# Designing a nanobody against a bacterial PD(D/E)XK endonuclease domain-containing protein

Target sequence: MAETKRKGDIGEAMIMADILRRGYKIAIPWGEDWSFDLIAYRKNVFERVQCKYIKSDGRALHIPCRSINNWSIRKYTKNDIDWLVAYDKTTNCCYYISSDILGSGMSSITLRFKKSKNNQYKNIRWAEDFKEF

Starting nanobody, numbered sequentially along the chain: EVQLVESGGGVVQPGGSLRLSCVASRIDIDDNMMAWYRQTPGNQRDWLATIKSETKTKYADSVKGRFTVSRDNAKNTVYLQMNSLRPEDTALYYCRDELFDYWGQGTLVTVSS

This is the structural model for those sequences.
Amino acid sequence: MAETKRKGDIGEAMIMADILRRGYKIAIPWGEDWSFDLIAYRKNVFERVQCKYIKSDGRALHIPCRSINNWSIRKYTKNDIDWLVAYDKTTNCCYYISSDILGSGMSSITLRFKKSKNNQYKNIRWAEDFKEF
Amino acid sequence: EVQLVESGGGVVQPGGSLRLSCVASRIDIDDNMMAWYRQTPGNQRDWLATIKSETKTKYADSVKGRFTVSRDNAKNTVYLQMNSLRPEDTALYYCRDELFDYWGQGTLVTVSS
């Protein structure tokens, strides 16, 4: 449990630092019952941010789009958050997924660093395309 | 590609024991909620056990006291120890990563004389 919390804290800190480095402001929600970790203030808009800590294999970043609360699991939707942001320990980069992509809910999303063999995937999401905020 | 690969299935007599393994590749299952399910032909997959952390586990009543789920995060592996096996435990056994909603291909367990 302490290791899991430490990883989560690192992910939030790295994402906060990345948002601040981009010149935007951060607010921390008060209380424990929020469906998101951070509020970013950019372009005169407050945006709800959910943070994830990931250790990728360097070929693809697999991001869970679900949360676990006790024994319950639920998907993030655009009703809950505006951005799902993953800090990847392997690349030391943050990846920003608009909740518009999540729609009514997804279990996970994969961002690729490298081309797959045989070029069989037509709707590939490239990790480099998700570095923008 | 992300894979969960179950192993350790086989044929065993009633009252016997088996230990199933589920090895994950291309994702780190450390801290993920992992579960075991089983399926007989023509039926839905039945939940058996869930491991949330090394010490937080939950079991279906049908297997409580006979099955034990555990994990070895260093090996990226989840285990299902099955004791006092019965003919009705015959099924295809699946590992699932509940956080990502990934499934393995299953390993067959047959309990018969």
């Amino acid at each position: 449990m302490a290791e899991t919390k430490r990883k989560g804290d690192i992910g939030e800190a790295m994402i906060m630092a990345d948002i601040l480095r981009r010149g935007y402001k951060i607010a921390i929600p008060w209380g424990e019952d929020w469906s998101f970790d951070l509020i970013a203030y950019r372009k005169n808009v407050f945006e709800r941010v959910q943070c994830k800590y990931i250790k990728s294999d360097g070929r693809a970043l697999h991001i869970p789009c679900r949360s676990i609360n006790n024994w319950s699991i639920r998907k993030y939707t655009k009703n809950d958050i505006d951005w799902l942001v993953a800090y990847d320990k392997t690349t030391n980069c943050c990846y920003y997924i608009s909740s518009d992509i999540l729609g009514s809910g997804m279990s996970s999303i994969t961002l690729r660093f490298k081309k797959s063999k045989n070029n069989q995937y037509k709707n590939i999401r490239w990790a480099e395309d998700f570095k923008e905020f | 590609e992300v894979q969960l690969v179950e192993s350790g299935g086989g044929v065993v007599q009633p009252g016997g024991s088996l230990r199933l393994s589920c090895v994950a590749s291309r994702i780190d299952i450390d801290d993920n909620m992992m579960a075991w399910y089983r399926q007989t032909p023509g039926n839905q997959r039945d939940w058996l056990a869930t491991i949330k952390s090394e010490t937080k586990t939950k079991y279906a009543d049908s297997v409580k006291g006979r099955f034990t789920v555990s994990r070895d995060n260093a090996k990226n592996t989840v285990y299902l120890q099955m004791n006092s096996l019965r003919p009705e435990d015959t099924a295809l056994y699946y590992c699932r990563d509940e956080l990502f909603d990934y499934w393995g291909q299953g390993t067959l367990v047959t309990v018969s004389s």

All structures and binding outcomes here are computed, not measured.

## 1. Glutamate 98 to glutamine

The nanobody's Glu98, in CDR3, packs against target Ile73 and hydrogen-bonds through its backbone to target Arg66. Glutamine likely makes the binder neither tighter nor looser, so the starting design remains the running best. Both contacts persist, suggesting that the charge matters little here.

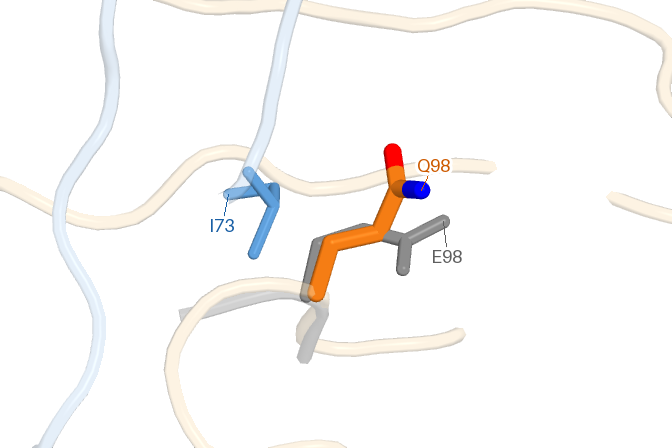
Glutamate 98 to glutamine near Ile73, with the old side chain gray, the new one orange and target residues blue. Throughout, dashed lines are the polar contacts of just the one model drawn; only those that persist from model to model count as bonds in the text.

## 2. Phenylalanine 100 to tryptophan

Phe100, in CDR3, lies against the target's strand residues His62, Ile63 and Pro64. The tryptophan variant's predicted grip is far looser, and it is dropped. No reliable binding position emerges, perhaps because the double ring is too bulky for this site.

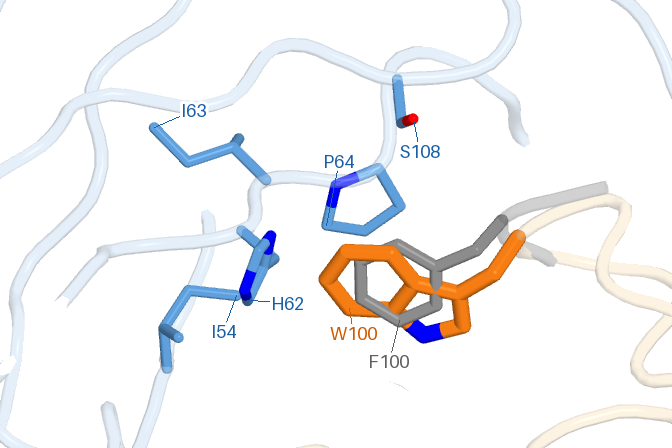
Phenylalanine 100 to tryptophan near target His62, Ile63 and Pro64.

## 3. Substitutions at 26, 30, 58 and 99

This variant combines arginine 26 to serine, aspartate 30 to asparagine, lysine 58 to isoleucine and leucine 99 to valine. In CDR1, Arg26 and Asp30 form salt bridges with target Asp57 and Lys7, respectively. Lys58 of CDR2 touches target Trp71, and Leu99 of CDR3 touches Pro64 and Ile68.

Predicted binding deteriorates, and the running best stands. Ile58 and Val99 keep their partners, but Ser26 only hydrogen-bonds to Asp57, and Asn30 merely grazes the target. The lost salt bridges are a plausible cause, though no substitution is isolated.

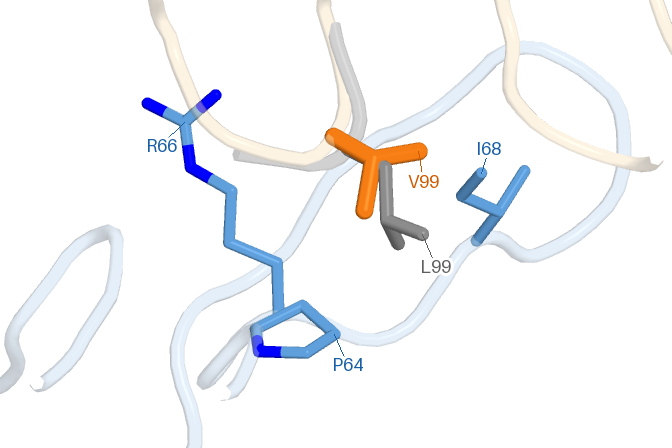
Leucine 99 to valine near target Pro64, Arg66 and Ile68.

## 4. Substitutions at 98, 99, 101 and 102

CDR3 receives glutamate 98 to lysine, leucine 99 to phenylalanine, aspartate 101 to glutamate and tyrosine 102 to leucine. Glu98 and Leu99 contact the target's Pro64 to Ile73 stretch. Asp101 forms a salt bridge with target Arg66 and a hydrogen bond with Ser107, while Tyr102 only brushes the surface.

The resulting binder is expected to grip far less firmly and is discarded. It has no dependable modelled placement. Lysine might repel Arg66, or the larger residues at 99 and 101 might fit poorly.

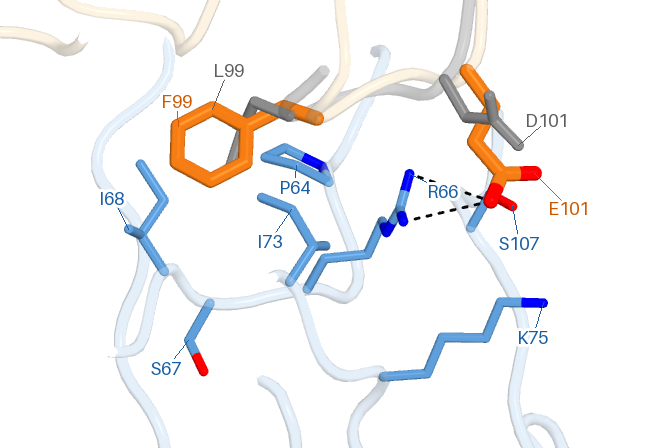
Leucine 99 to phenylalanine and aspartate 101 to glutamate near target Pro64, Arg66, Ile68 and Ser107.

## 5. Threonine 57 to asparagine

Thr57, in CDR2, makes only glancing contact with target Trp71. The substitution is predicted to be affinity-neutral and is not kept. Asparagine is just as peripheral, which probably explains the tolerance.

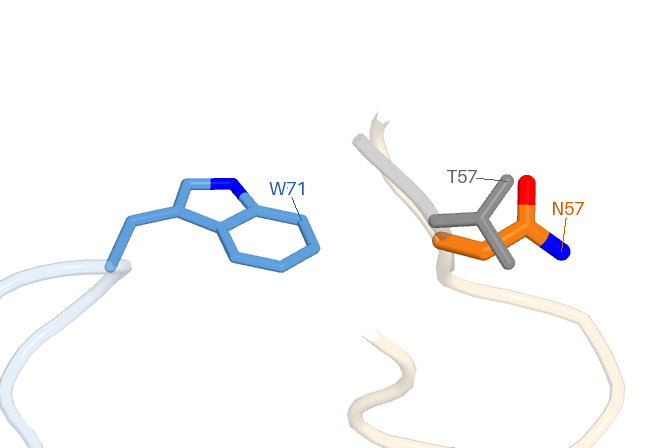
Threonine 57 to asparagine near target Trp71.

## 6. Substitutions at 58, 99, 101 and 102

Here lysine 58 to phenylalanine joins leucine 99 to tyrosine, aspartate 101 to asparagine and tyrosine 102 to asparagine. The old residues meet target Trp71 (Lys58), Pro64 and Ile68 (Leu99), and Arg66 and Ser107 (Asp101), with Tyr102 at the margin.

These changes likely make a much looser binder, so none is retained. The model cannot place it confidently. Asparagine cannot form a salt bridge with Arg66, but crowding at 99 could also contribute.

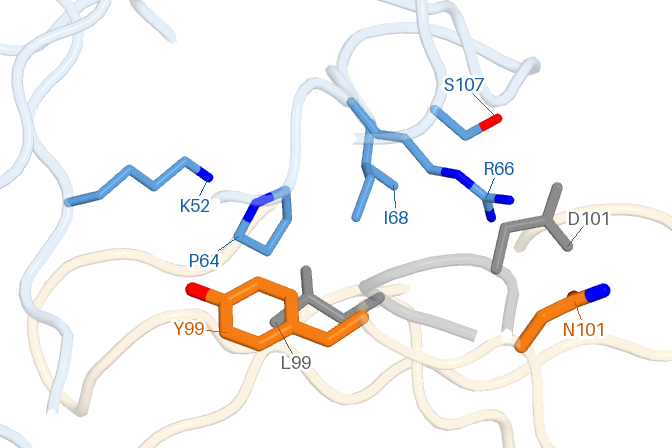
Leucine 99 to tyrosine and aspartate 101 to asparagine near target Pro64, Arg66, Ile68 and Ser107.

## 7. Lysine 52 to threonine

Lys52, in CDR2, rests against target Asn70 and Trp71 and hydrogen-bonds to the Asn70 backbone. This variant's modelled grip is no tighter or looser, and lysine stays. Threonine keeps only the Trp71 contact, and the binder's Met33 loses touch with target Ile73. The lost contacts apparently contribute little in this design.

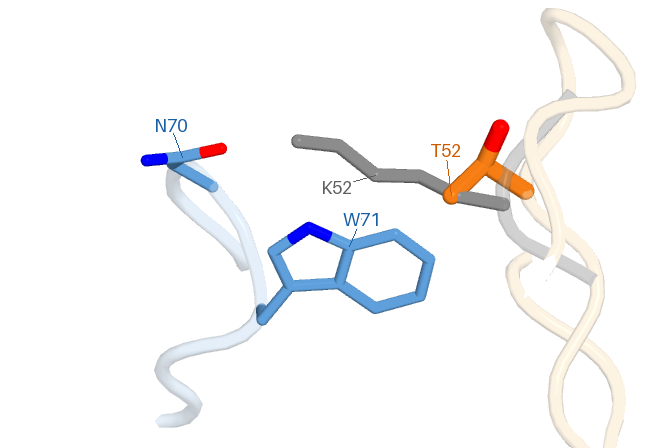
Lysine 52 to threonine near target Asn70 and Trp71.

## 8. Substitutions at 27, 56, 96 and 101

The substitutions are isoleucine 27 to valine, lysine 56 to leucine, arginine 96 to serine and aspartate 101 to alanine. Ile27 (CDR1) touches target His62, and Lys56 (CDR2) touches Trp71. In CDR3, Arg96 sits near the like-charged target Arg66, which pairs with Asp101.

Computed binding deteriorates sharply, leaving the running best unchanged. No credible complex is found. Removing Arg96 should ease repulsion, but losing the Asp101 salt bridge, among the other changes, may outweigh that.

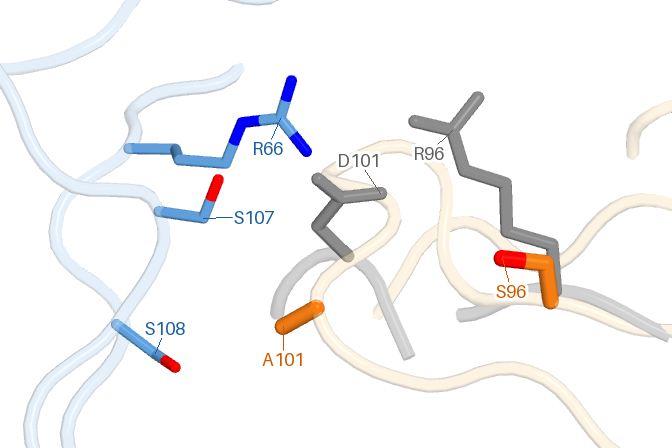
Aspartate 101 to alanine and arginine 96 to serine near target Arg66, Ser107 and Ser108, with the variant overlaid on the earlier design's pose.

## 9. Substitutions at 27, 99, 101 and 102

This variant carries isoleucine 27 to leucine, leucine 99 to valine, aspartate 101 to tryptophan and tyrosine 102 to aspartate. Ile27 and Leu99 pack along the target's His62 to Ile68 stretch, Asp101 engages Arg66 and Ser107, and Tyr102 skims the edge.

The combination yields a binder predicted to grip far less firmly, and it is set aside. Again the placement is uncertain. Val99 allowed a defined complex in variant 3, whereas every replacement of Asp101 has accompanied the loss of one. That implicates Asp101, although it never changes alone.

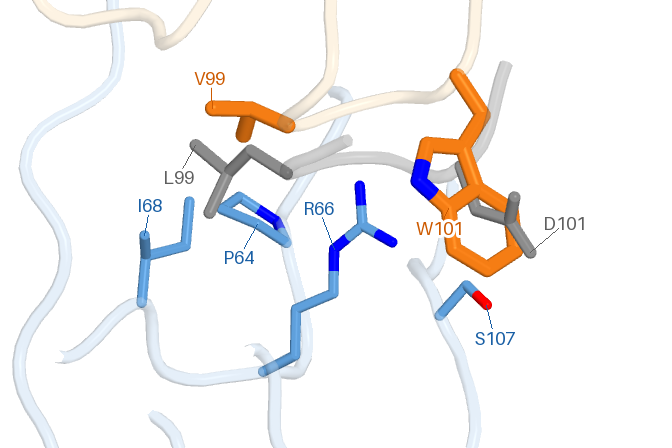
Leucine 99 to valine and aspartate 101 to tryptophan near target Pro64, Arg66, Ile68 and Ser107.

## 10. Aspartate 30 to glutamate

The binder's Asp30 pairs with Lys7 on a target helix. The computed classification is affinity-neutral, and aspartate stays. Glutamate preserves the salt bridge, presumably because the flexible lysine accommodates either length of acid.

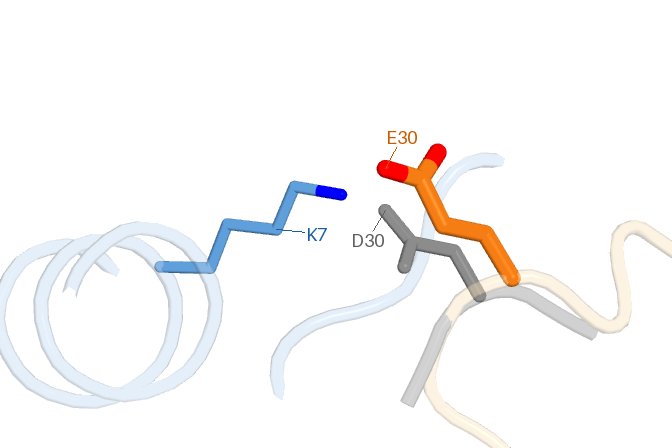
Aspartate 30 to glutamate near target Lys7.

## 11. Phenylalanine 100 to tyrosine

The binder's Phe100 covers target His62, Ile63 and Pro64. Tyrosine likely makes a tighter binder, and this variant becomes the running best. It retains the packing and adds a hydrogen bond to the His62 backbone, while the binder's Tyr102 gains one to target Ser108. A hydroxyl probably adds polar anchoring without tryptophan's bulk.

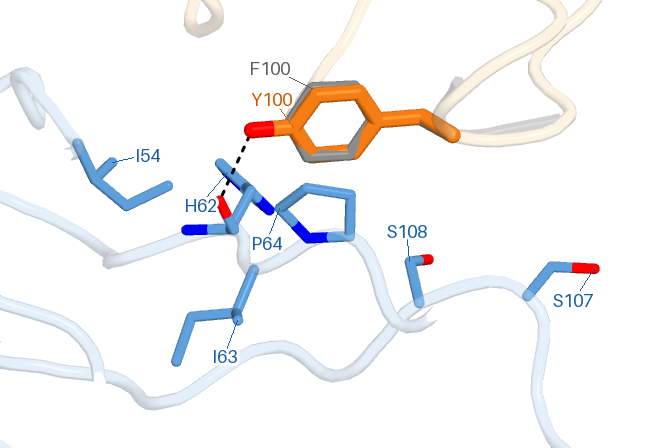
Phenylalanine 100 to tyrosine near target His62, Ile63, Pro64 and Ser108.

## 12. Tyrosine 100 to lysine

The binder's Tyr100 packs along target His62 to Pro64 and bonds to the His62 backbone. With lysine, the predicted grip is much looser, so tyrosine stays. The model finds no convincing arrangement. A flexible, charged chain probably cannot replace the ring's flat packing surface.

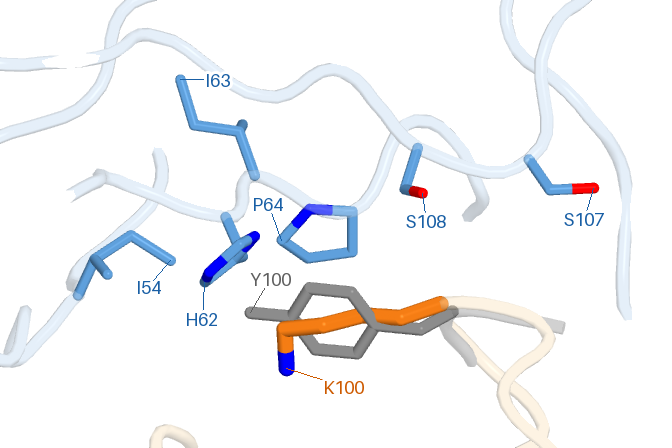
Tyrosine 100 to lysine near target His62, Ile63 and Pro64.

## 13. Glutamate 54 to aspartate

Glu54, in CDR2, has no persistent target contact. Modelled binding improves with aspartate, which joins Tyr100 in the running best. Asp54 touches target Met1, and the binder's Lys52 trades its hydrogen bond to the Asn70 backbone for another to the same residue. These small shifts do not clearly explain the gain.

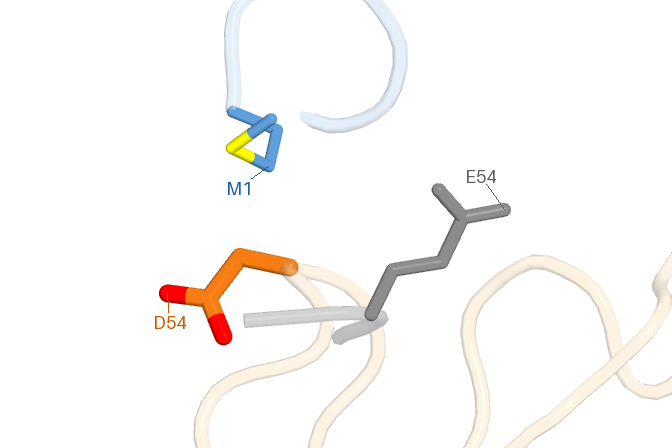
Glutamate 54 to aspartate near target Met1, with the old binder overlaid on the new pose.

## 14. Substitutions at 28, 32, 50 and 52

CDR1 receives aspartate 28 to glutamate and asparagine 32 to aspartate, and CDR2 receives threonine 50 to serine and lysine 52 to arginine. Asp28 grazes target Lys55, and Asn32 has no regular partner. Thr50 and Lys52 touch target Trp71, with Lys52 also bonding to Asn70.

This binder is expected to grip more firmly, and all four substitutions carry forward. Glu28 forms a salt bridge with Lys55, while Asp32 remains unengaged. Ser50, Arg52 and Lys56 pack against Trp71, and Arg52 both packs against and hydrogen-bonds to Asn70. Asp54 loses its Met1 contact. The longer reach of Glu28 and Arg52 may help, but their contributions cannot be separated from the rest.

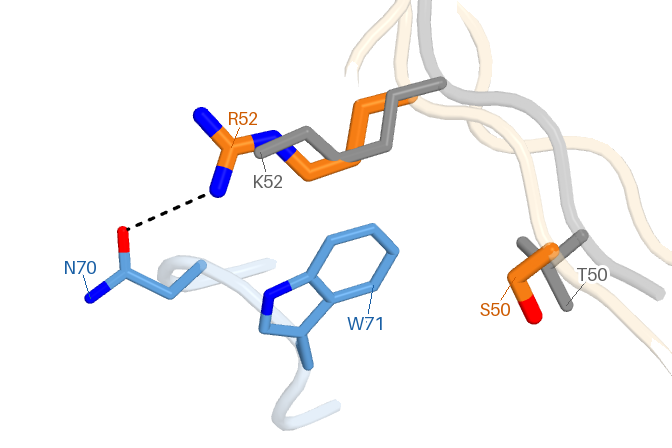
Lysine 52 to arginine and threonine 50 to serine near target Asn70 and Trp71.

## 15. Substitutions at 31, 50, 52 and 98

The substitutions are aspartate 31 to glycine, serine 50 to threonine, arginine 52 to leucine and glutamate 98 to tyrosine. Asp31, in CDR1, hydrogen-bonds to target Thr4 and pairs with Lys7. Ser50 and Arg52 meet Trp71, Arg52 bonds to Asn70, and Glu98 contacts Arg66 and Ile73.

The variant is predicted to be affinity-reducing and is not kept. Thr50 and Tyr98 preserve their contacts, but Gly31 and Leu52 give up the polar bonds. The binder's Glu28 switches from Lys55 to Lys7, and Tyr100 loses its bond to His62. New links from Glu1 to target Arg112 and from Asp30 to Thr4 apparently do not compensate.

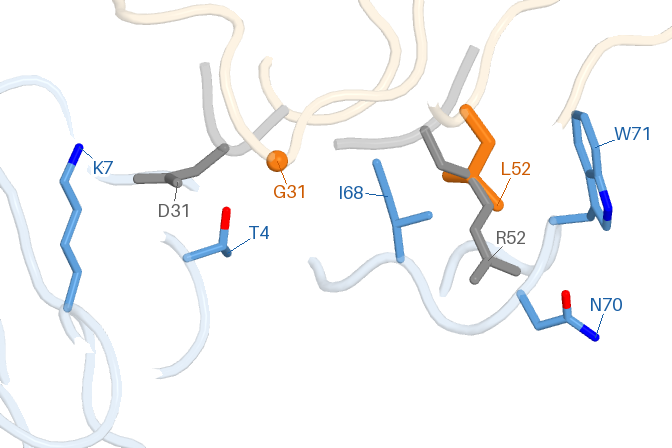
Arginine 52 to leucine and aspartate 31 to glycine near target Thr4, Lys7, Asn70 and Trp71.

## The final design and what this target wants

Variant 14 is the overall best, differing from the start by Glu28, Asp32, Ser50, Arg52, Asp54 and Tyr100. It is predicted to bind far better, with moderate confidence in the modelled interface.

Final sequence: EVQLVESGGGVVQPGGSLRLSCVASRIEIDDDMMAWYRQTPGNQRDWLASIRSDTKTKYADSVKGRFTVSRDNAKNTVYLQMNSLRPEDTALYYCRDELYDYWGQGTLVTVSS

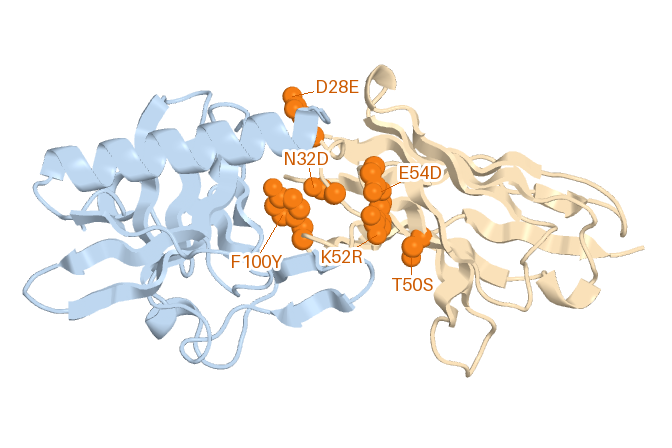
The final complex, with the target pale blue, the binder pale orange and side chains that differ from the start as orange spheres.

The clearest predicted preference is at binder position 100: a single aromatic ring, preferably tyrosine, against target His62 to Pro64. Beside it, the predictions favor keeping Leu99 against Pro64 and Ile68, and Asp101 against Arg66 and Ser107, though these were only changed in groups.

They also favor complementary charges in CDR1: acids at 28, 30 and 31 facing target Lys55 and Lys7, and Arg26 facing Asp57. Around target Trp71, the favored design packs Met33, Ser50, Arg52, Lys56 and Lys58, with Asp54 preferred nearby for unclear reasons. Positions 52, 57 and 98 each tolerate the one substitution tried alone there.

The predictions argue against tryptophan or lysine at 100, and against combinations that replace Asp101 or strip charges from CDR1.